# Mutating a minibinder against a HIRAN domain-containing protein

The target is a HIRAN domain-containing protein from Paenibacillaceae, possibly just one domain of it.

Target sequence: MGSSGIGSFGDLKTPSNNELCLRTMKEVLLEEVSLSQYFGNHTDVPPKNHPVEVSSSTINGRIVVISSNNLEIIGYMPSRFSYLLGCMKKGHNYVGNVIFSTNVPIPKVMVNLDAN

Starting binder sequence: GPAAMAAAAAFFKNPRDARNFIRYLERKDREARRNGASRRKRSLIRRNLRFYRRVFREMKKKEQ

Predicted complex (target, then binder):
């Protein structure tokens, strides 16, 4: 009886794709920042308030965040935001800024993003 | 630089993603020109394009 595919839980109140596409995304911790173009170029992370945007082009099926200043890749969005792929196909764009970043003990970048 | 190229190659795992990102940057370049972006910003976009085109060529050589 225990199947992963039943799917009945969660079906009752799942938000529509349009509602998810318009949600503000707050305090998003980017992934693989240490391997990013930005970190490779600067040996540093972008500072607080640095403008960012979501690229419409994916890498490894994953969504990347880039600097709006120079279009350098900063890191990946966490996988829980994979629904944004469908949103961007519908024409949604996402912009925001760095709200926290640090080099220690490892590079970390946290962003806010909103539908544009 | 060599460190940035190695990081970008590790970040992309296949040349198709790099090619698609290049096309994305080409659109951004055209939009920047159309919208009157400064010469400095357009120059940064084009430098980034040259970088990713090199990455793409290196990935194609290794995959082939």
């Amino acid at each position: 009886m225990g199947s992963s595919g039943i799917g009945s839980f969660g079906d009752l109140k799942t938000p529509s794709n349009n509602e998810l596409c318009l949600r503000t995304m707050k305090e998003v911790l980017l992934e693989e920042v240490s391997l990013s173009q930005y970190f490779g170029n600067h040996t540093d992370v972008p500072p607080k308030n640095h403008p960012v945007e979501v690229s419409s082009s994916t890498i490894n099926g994953r969504i990347v965040v880039i600097s709006s200043n120079n279009l350098e890749i900063i890191g990946y969005m966490p996988s829980r935001f994979s629904y944004l792929l469908g949103c961007m196909k519908k024409g949604h764009n996402y912009v925001g800024n760095v709200i926290f970043s640090t080099n220690v003990p490892i590079p970390k970048v946290m962003v806010n993003l909103d539908a544009n | 630089g060599p460190a940035a190229m190695a990081a970008a190659a590790a970040f992309f795992k296949n040349p198709r993603d790099a090619r698609n990102f290049i096309r994305y940057l080409e659109r951004k370049d055209r939009e920047a020109r159309r919208n009157g972006a400064s010469r400095r910003k357009r120059s940064l976009i084009r430098r980034n394009l040259r970088f990713y085109r090199r990455v793409f060529r290196e990935m194609k050589k290794k995959e082939q």

## The site

The target offers a hydrophobic surface formed largely by Leu35, Ile59, Ile66, Leu71, Ile73 and Tyr76. Its polar partners include Gln37, Glu53, Asn60 and a run of loop serines, Ser55 to Ser57.

The binder has 64 residues and three helices. Helix 1 lays Phe11 and Phe12 against target Ile59, helix 2 follows the serine loop and reaches target Glu53, and helix 3 meets target Leu71 and Gln37.

All structures and outcomes here come from computational prediction, not measurement. Each round mutates the best design so far, the incumbent. From here on, residues belong to the binder unless marked as the target's.

## Round 1: A7R, K28R

With A7R and K28R, predicted binding is stronger, and both are kept. In helix 1, Ala7 only grazes target Leu35 and Ser36, whereas the longer Arg7 rests against target Leu35 and Gly40. Arg28, in helix 2, preserves the lysine's salt bridge to target Glu53 and its contact with target Leu71. The added reach at position 7 may help, but neither mutation is tested alone.

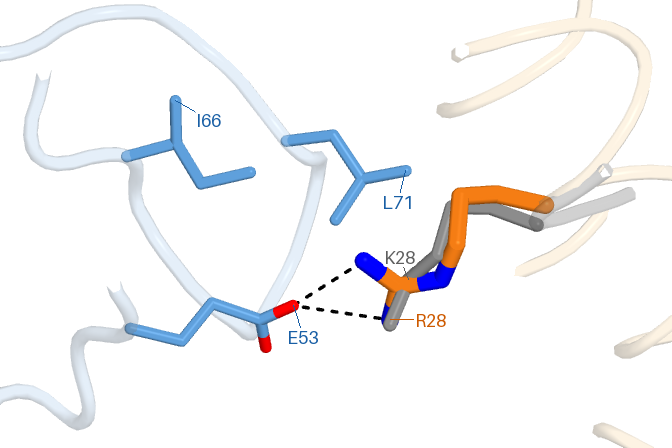
K28R, with the old side chain gray, the new one orange, and target Glu53, Ile66 and Leu71 blue. Throughout, dashed lines are the polar contacts of just the one model drawn; some don't hold up in repeat predictions, and the text doesn't count them.

## Round 2: F11M, R27Y, S43R

F11M, R27Y and S43R weaken predicted binding, so the incumbent stays. Flexible Met11 keeps the phenylalanine's contacts with target Ile59, Ile73 and Tyr76 but loses target Leu35 and Ser36. Tyr27 gives up a hydrogen bond to target Ser56, and Arg7 leaves target Gly40. Position 43 has no lasting contact either way. Several small losses may be adding up.

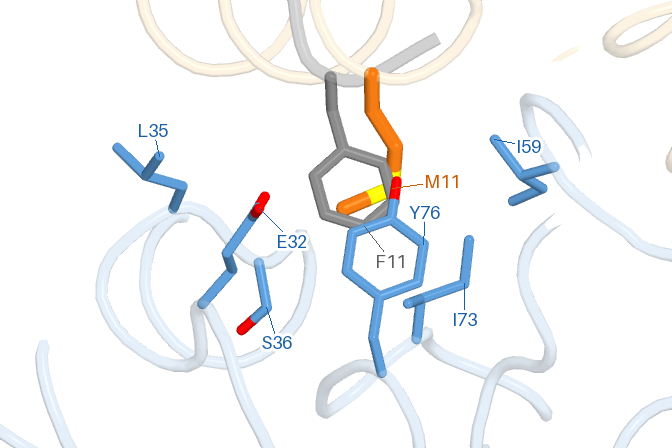
F11M among target Leu35, Ser36, Ile59, Ile73 and Tyr76.

## Round 3: D17P, L44A, Y52F

Together, D17P, L44A and Y52F strengthen predicted binding and join the incumbent. Asp17 hydrogen-bonds to the backbone of target Asn60, while Pro17 merely brushes that loop. Ala44 still meets target Asn70, and Phe52 lies against target Gln37 without tyrosine's hydrogen bond. A backbone bond to target Asn60 passes from Phe11 to Phe12.

These contacts do not explain the gain. Proline often suits the beginning of a helix, so it might steady helix 2.

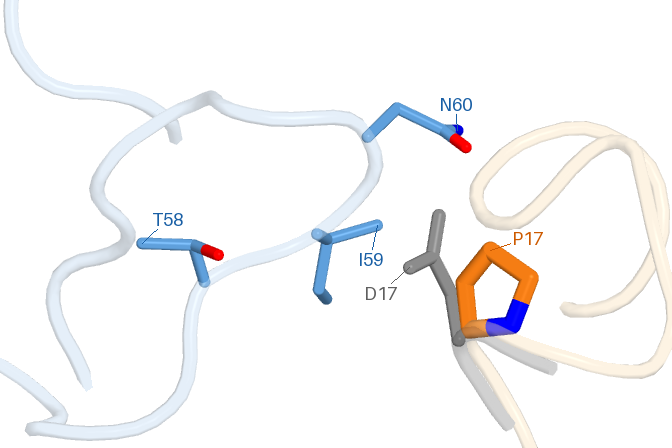
D17P beside target Thr58, Ile59 and Asn60.

## Round 4: K13S

K13S makes predicted binding much weaker and is dropped. Lys13, in the loop after helix 1, hardly reaches target Asn60. Ser13 bonds to it through both backbone and side chain, and Phe12's backbone bond returns to Phe11. The loop may be shifting unfavorably; extra hydrogen bonds alone do not guarantee improvement.

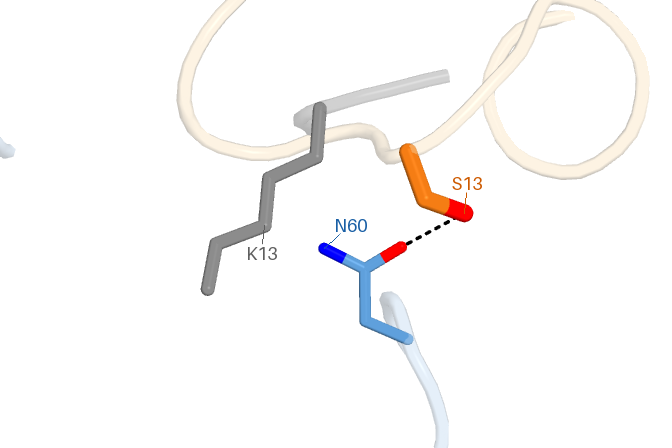
K13S next to target Asn60.

## Round 5: Y24N

After Y24N, predicted binding is far weaker, so tyrosine stays. Its ring extends from helix 2 across target Ser55, Ser56, Ser57 and Ile66. The variant cannot be placed reliably on the target, perhaps because small, polar asparagine cannot cover that surface.

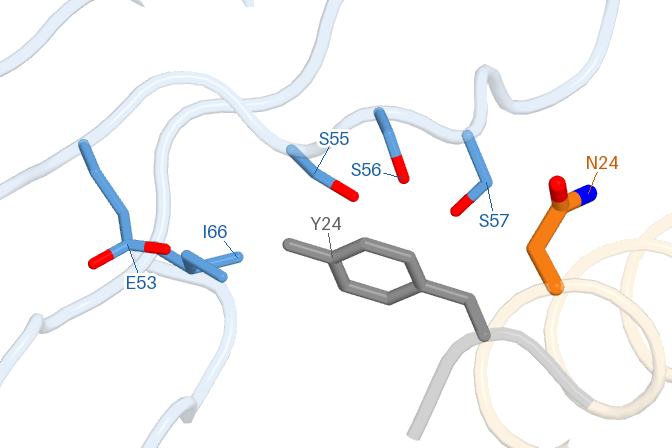
Y24N with target Glu53, Ser55 to Ser57 and Ile66.

## Round 6: F12W, F21M, F51L

Combining F12W, F21M and F51L weakens predicted binding greatly, and none is kept. In the incumbent, Phe12 and Phe21 share target Ile59, Phe21 also covers target Ile73, and Phe51 skims target Gln37. The variant's binding position is uncertain. Bulkier tryptophan or floppier methionine could spoil the fit despite being hydrophobic.

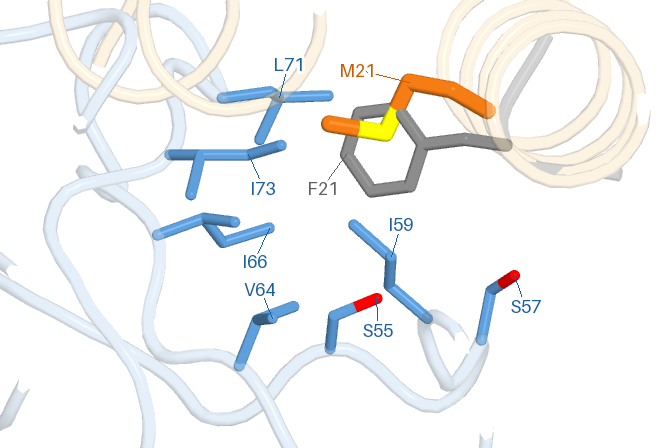
F21M, laid onto the earlier design's pose, near target Ile59 and Ile73.

## Round 7: P17K, R27F

P17K with R27F gives much weaker predicted binding, and the incumbent stands. Pro17 lightly touches target Ile59 and Asn60, as Arg27 does target Ser56. Such slight contacts do not explain why the variant lacks a dependable pose.

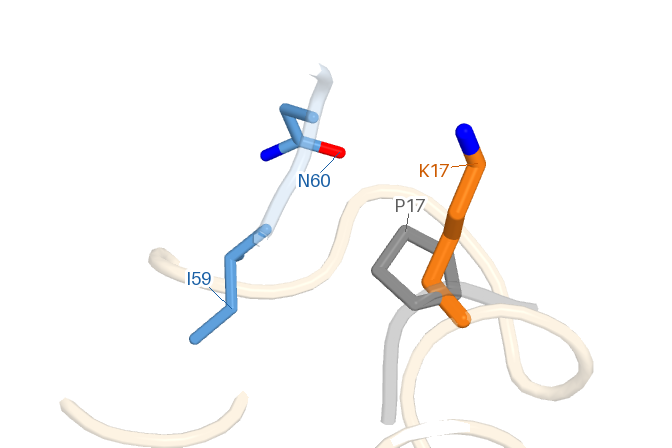
P17K beside target Ile59 and Asn60.

## Round 8: F12M, N20D, R28S

With F12M, N20D and R28S, predicted binding weakens sharply, and all are discarded. The binder sits differently: Met12 loses the hold on target Ile59 and Asn60, while Asp20, at a position formerly near target Ser57, bonds to target Asn60. Short, neutral Ser28 cannot form the salt bridge to target Glu53, and its backbone bonds to target Ser57. Losing two separate anchors plausibly lets the binder move.

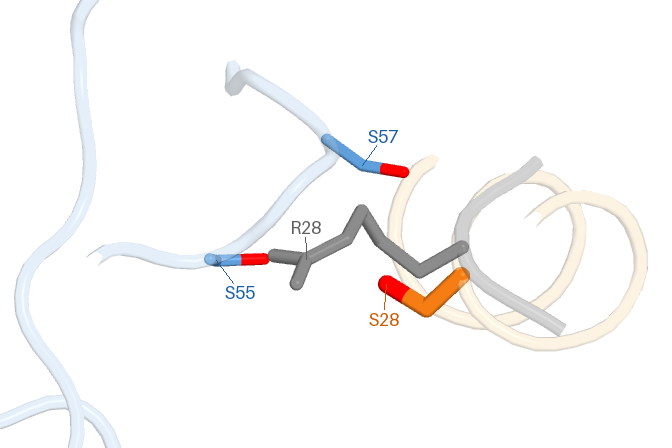
R28S, with the old binder laid onto the new pose, near target Ser55 and Ser57.

## Round 9: F11Y, F12T

F11Y and F12T leave predicted binding weaker and are not adopted. Tyr11 adds contacts with target Leu35 and Ser36 and takes over the backbone bond to target Asn60. Thr12, however, scarcely reaches target Ile59, which Phe12 covers. That loss may outweigh the gains, or tyrosine's hydroxyl may suit its hydrophobic surroundings poorly.

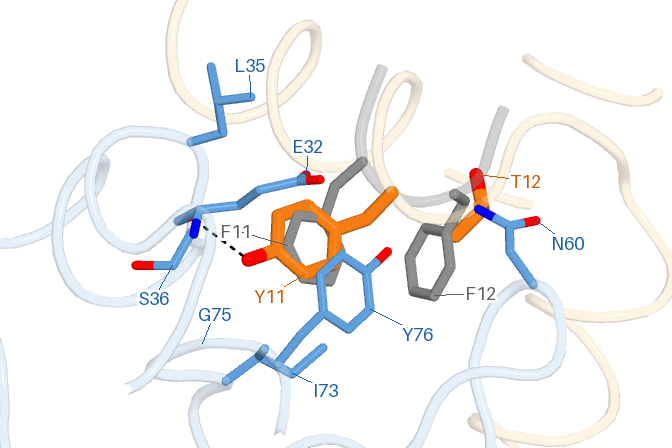
F11Y and F12T with target Leu35, Ser36, Asn60, Ile73 and Tyr76.

## Round 10: R7L, F11I, R28M

R7L, F11I and R28M produce far weaker predicted binding, leaving the incumbent in place. No trustworthy pose emerges. Arg7's contacts with target Leu35 and Gly40 and Phe11's with the hydrophobic patch are both at stake, and uncharged Met28 cannot make a salt bridge to target Glu53. This round cannot separate those effects.

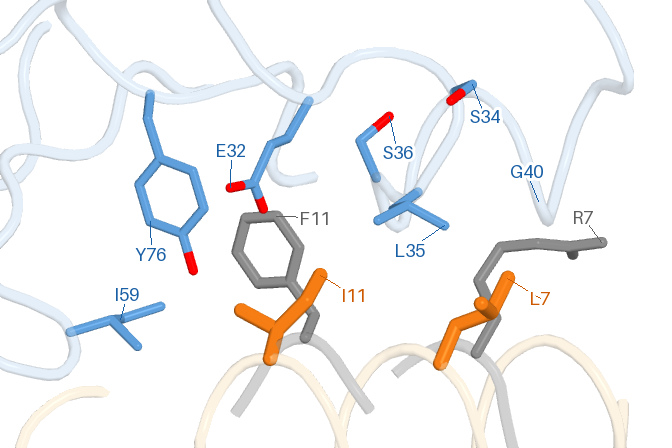
F11I and R7L near target Leu35, Ser36, Gly40, Ile59 and Tyr76.

## Round 11: F12L, N48M, F52K

For F12L, N48M and F52K, predicted binding is much weaker, and the set is rejected. Asn48 ties helix 3 to target Gln37 and the backbone of target Asn70 and Leu71, through hydrogen bonds that methionine cannot reproduce. The rings against target Ile59 and Gln37 also disappear. With the variant's placement unresolved, any of these losses could matter.

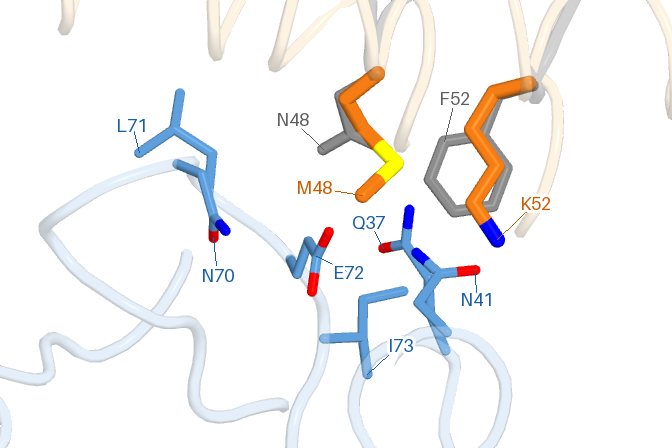
N48M and F52K, laid onto the earlier design's pose, near target Gln37, Asn70 and Leu71.

## Round 12: F11Q, K13A, F56Y

F11Q, K13A and F56Y greatly weaken predicted binding and are dropped. Gln11 makes a backbone bond to target Asn60 but loses the packing against target Ile59, Ile73 and Tyr76. Position 13 still only brushes target Asn60, and position 56 stays off the interface. A polar amide facing hydrophobic residues is a likely, though unisolated, cause.

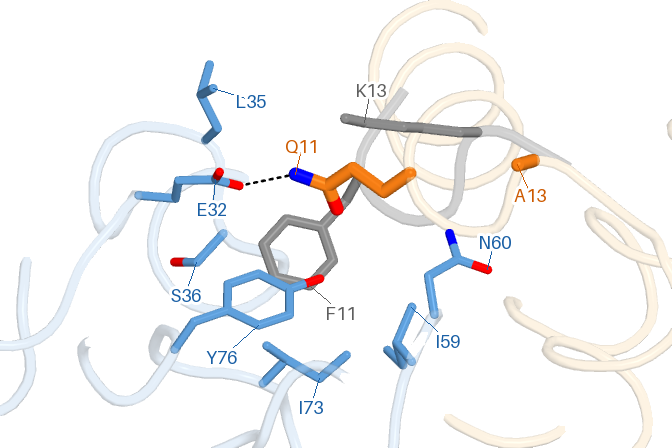
F11Q and K13A with target Ile59, Asn60, Ile73 and Tyr76.

## Round 13: F11I

On its own, F11I strengthens predicted binding and is carried forward. Ile11 keeps target Ile59 and trades target Ile73 and Tyr76 for target Ser36, while Arg7 gains a hydrogen bond to the backbone of target Ser34. A compact, branched hydrophobe may let helix 1 settle better. This points to R7L, R28M or their combination with F11I as the problem in round 10.

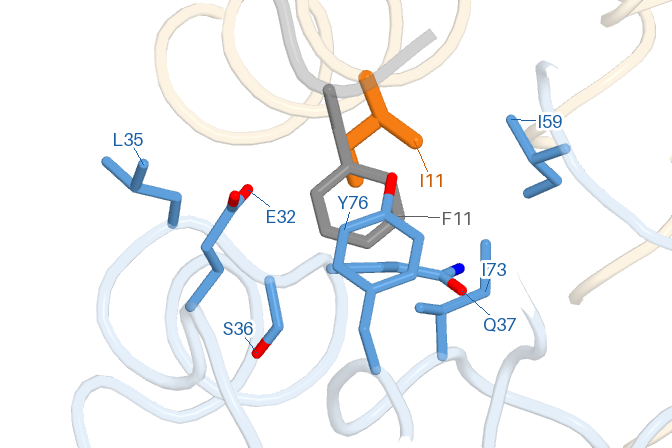
F11I among target Ser36, Gln37, Ile59, Ile73 and Tyr76.

## Round 14: A8L, F52H

Adding A8L and F52H makes predicted binding stronger, giving a new incumbent. Ala8 has no lasting contact, but Leu8 reaches target Gln37. His52 keeps a ring against the same glutamine and adds a hydrogen bond, which phenylalanine cannot supply. Either mutation, or both, may account for the gain.

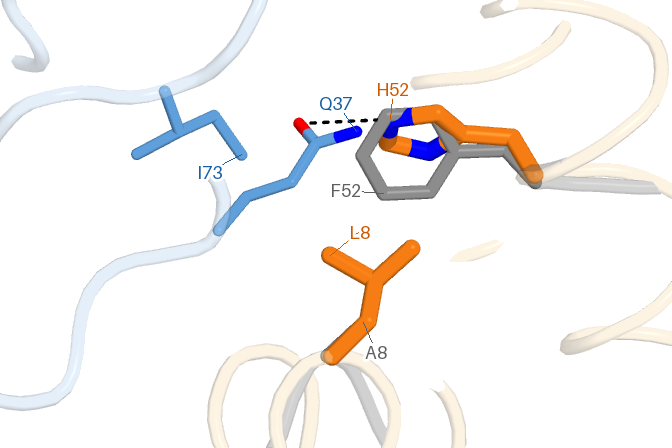
F52H and A8L with target Gln37 and Ile73.

## Round 15: K13L, R28W, H52Q

Under K13L, R28W and H52Q, predicted binding becomes far weaker, so nothing is kept. Tryptophan removes the charge facing target Glu53, glutamine removes the ring against target Gln37, and leucine replaces the lysine near target Asn60. No reliable pose is available to distinguish these possible causes.

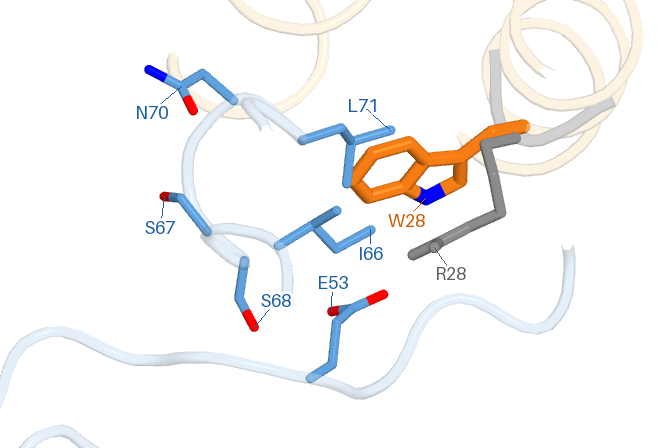
R28W, laid onto the earlier design's pose, near target Glu53, Ile66 and Leu71.

## Round 16: L25F, I45Y, N48M

L25F, I45Y and N48M yield much weaker predicted binding, and the incumbent holds. Leu25 and Ile45 both press on target Leu71, where two aromatic rings might crowd each other. Met48 also forfeits asparagine's hydrogen bonds. Both explanations are tentative, since the variant docks uncertainly.

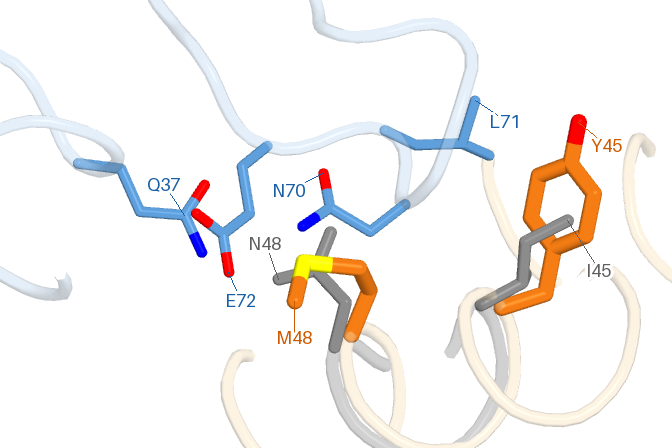
N48M and I45Y, laid onto the earlier design's pose, near target Gln37, Asn70 and Leu71.

## Round 17: A18L, R23D, E31Q

A18L, R23D and E31Q leave predicted binding essentially unchanged and are not retained. None of these helix 2 positions contacts the target steadily, before or after, which probably explains why even a charge reversal is tolerated. Phe12 picks up target Ile73 without evident benefit.

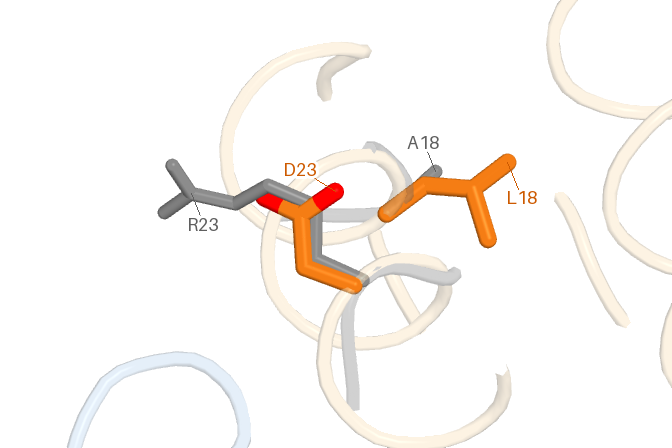
A18L and R23D, with no target residue close enough to draw.

## Round 18: N20P, A44T, I45Y

With N20P, A44T and I45Y, predicted binding is far weaker, and the incumbent remains. Pro20 turns a glancing contact with target Ser57 into a backbone bond, and Thr44 keeps target Asn70. Tyr45 keeps target Leu71, adding target Asn70 and a bond to the backbone of target Ser68. Elsewhere, Ile11 leaves target Gln37, Tyr24 leaves target Ser57, and the bond to target Asn60 moves from Phe12 to Ile11. Proline within helix 2, or tyrosine's bulk, may distort the fit.

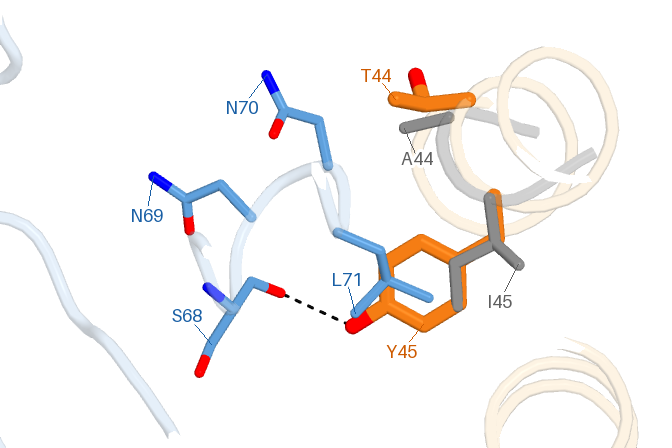
I45Y and A44T beside target Ser68 to Leu71.

## The final design

The best design comes from round 14 and carries A7R, A8L, F11I, D17P, K28R, L44A and Y52H. Its predicted binding is much stronger than the starting design's, and its interface is modelled with confidence.

Final sequence: GPAAMARLAAIFKNPRPARNFIRYLERRDREARRNGASRRKRSAIRRNLRFHRRVFREMKKKEQ

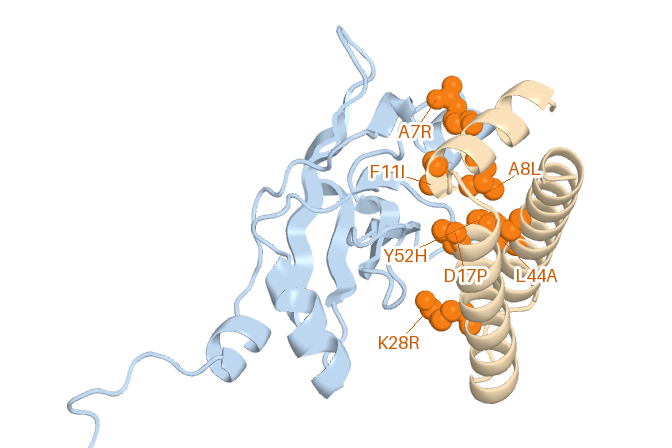
The final complex, with the target pale blue, the binder pale orange, and side chains that differ from the start as orange spheres.

## What this target wants

The predictions favor hydrophobic cover around target Ile59, from branched Ile11 and aromatic Phe12 and Phe21, with Tyr24 spanning the serine loop and target Ile66. Single mutations support Ile11 over phenylalanine, Tyr24 over asparagine and Lys13 over serine; the other preferences rest on combined changes.

The favored designs also place aliphatic Leu25 and Ile45 on target Leu71, a positive Arg28 opposite target Glu53, and a long Arg7 along target Leu35. Around target Gln37, Leu8 supplies packing, His52 a hydrogen-bonding ring, and Asn48 an amide that also ties into the target's loop backbone.

The predictions argue against polar replacements at 11 and 12, removing the ring at 24, the charge at 28 or the amide at 48, and adding aromatic bulk at 45.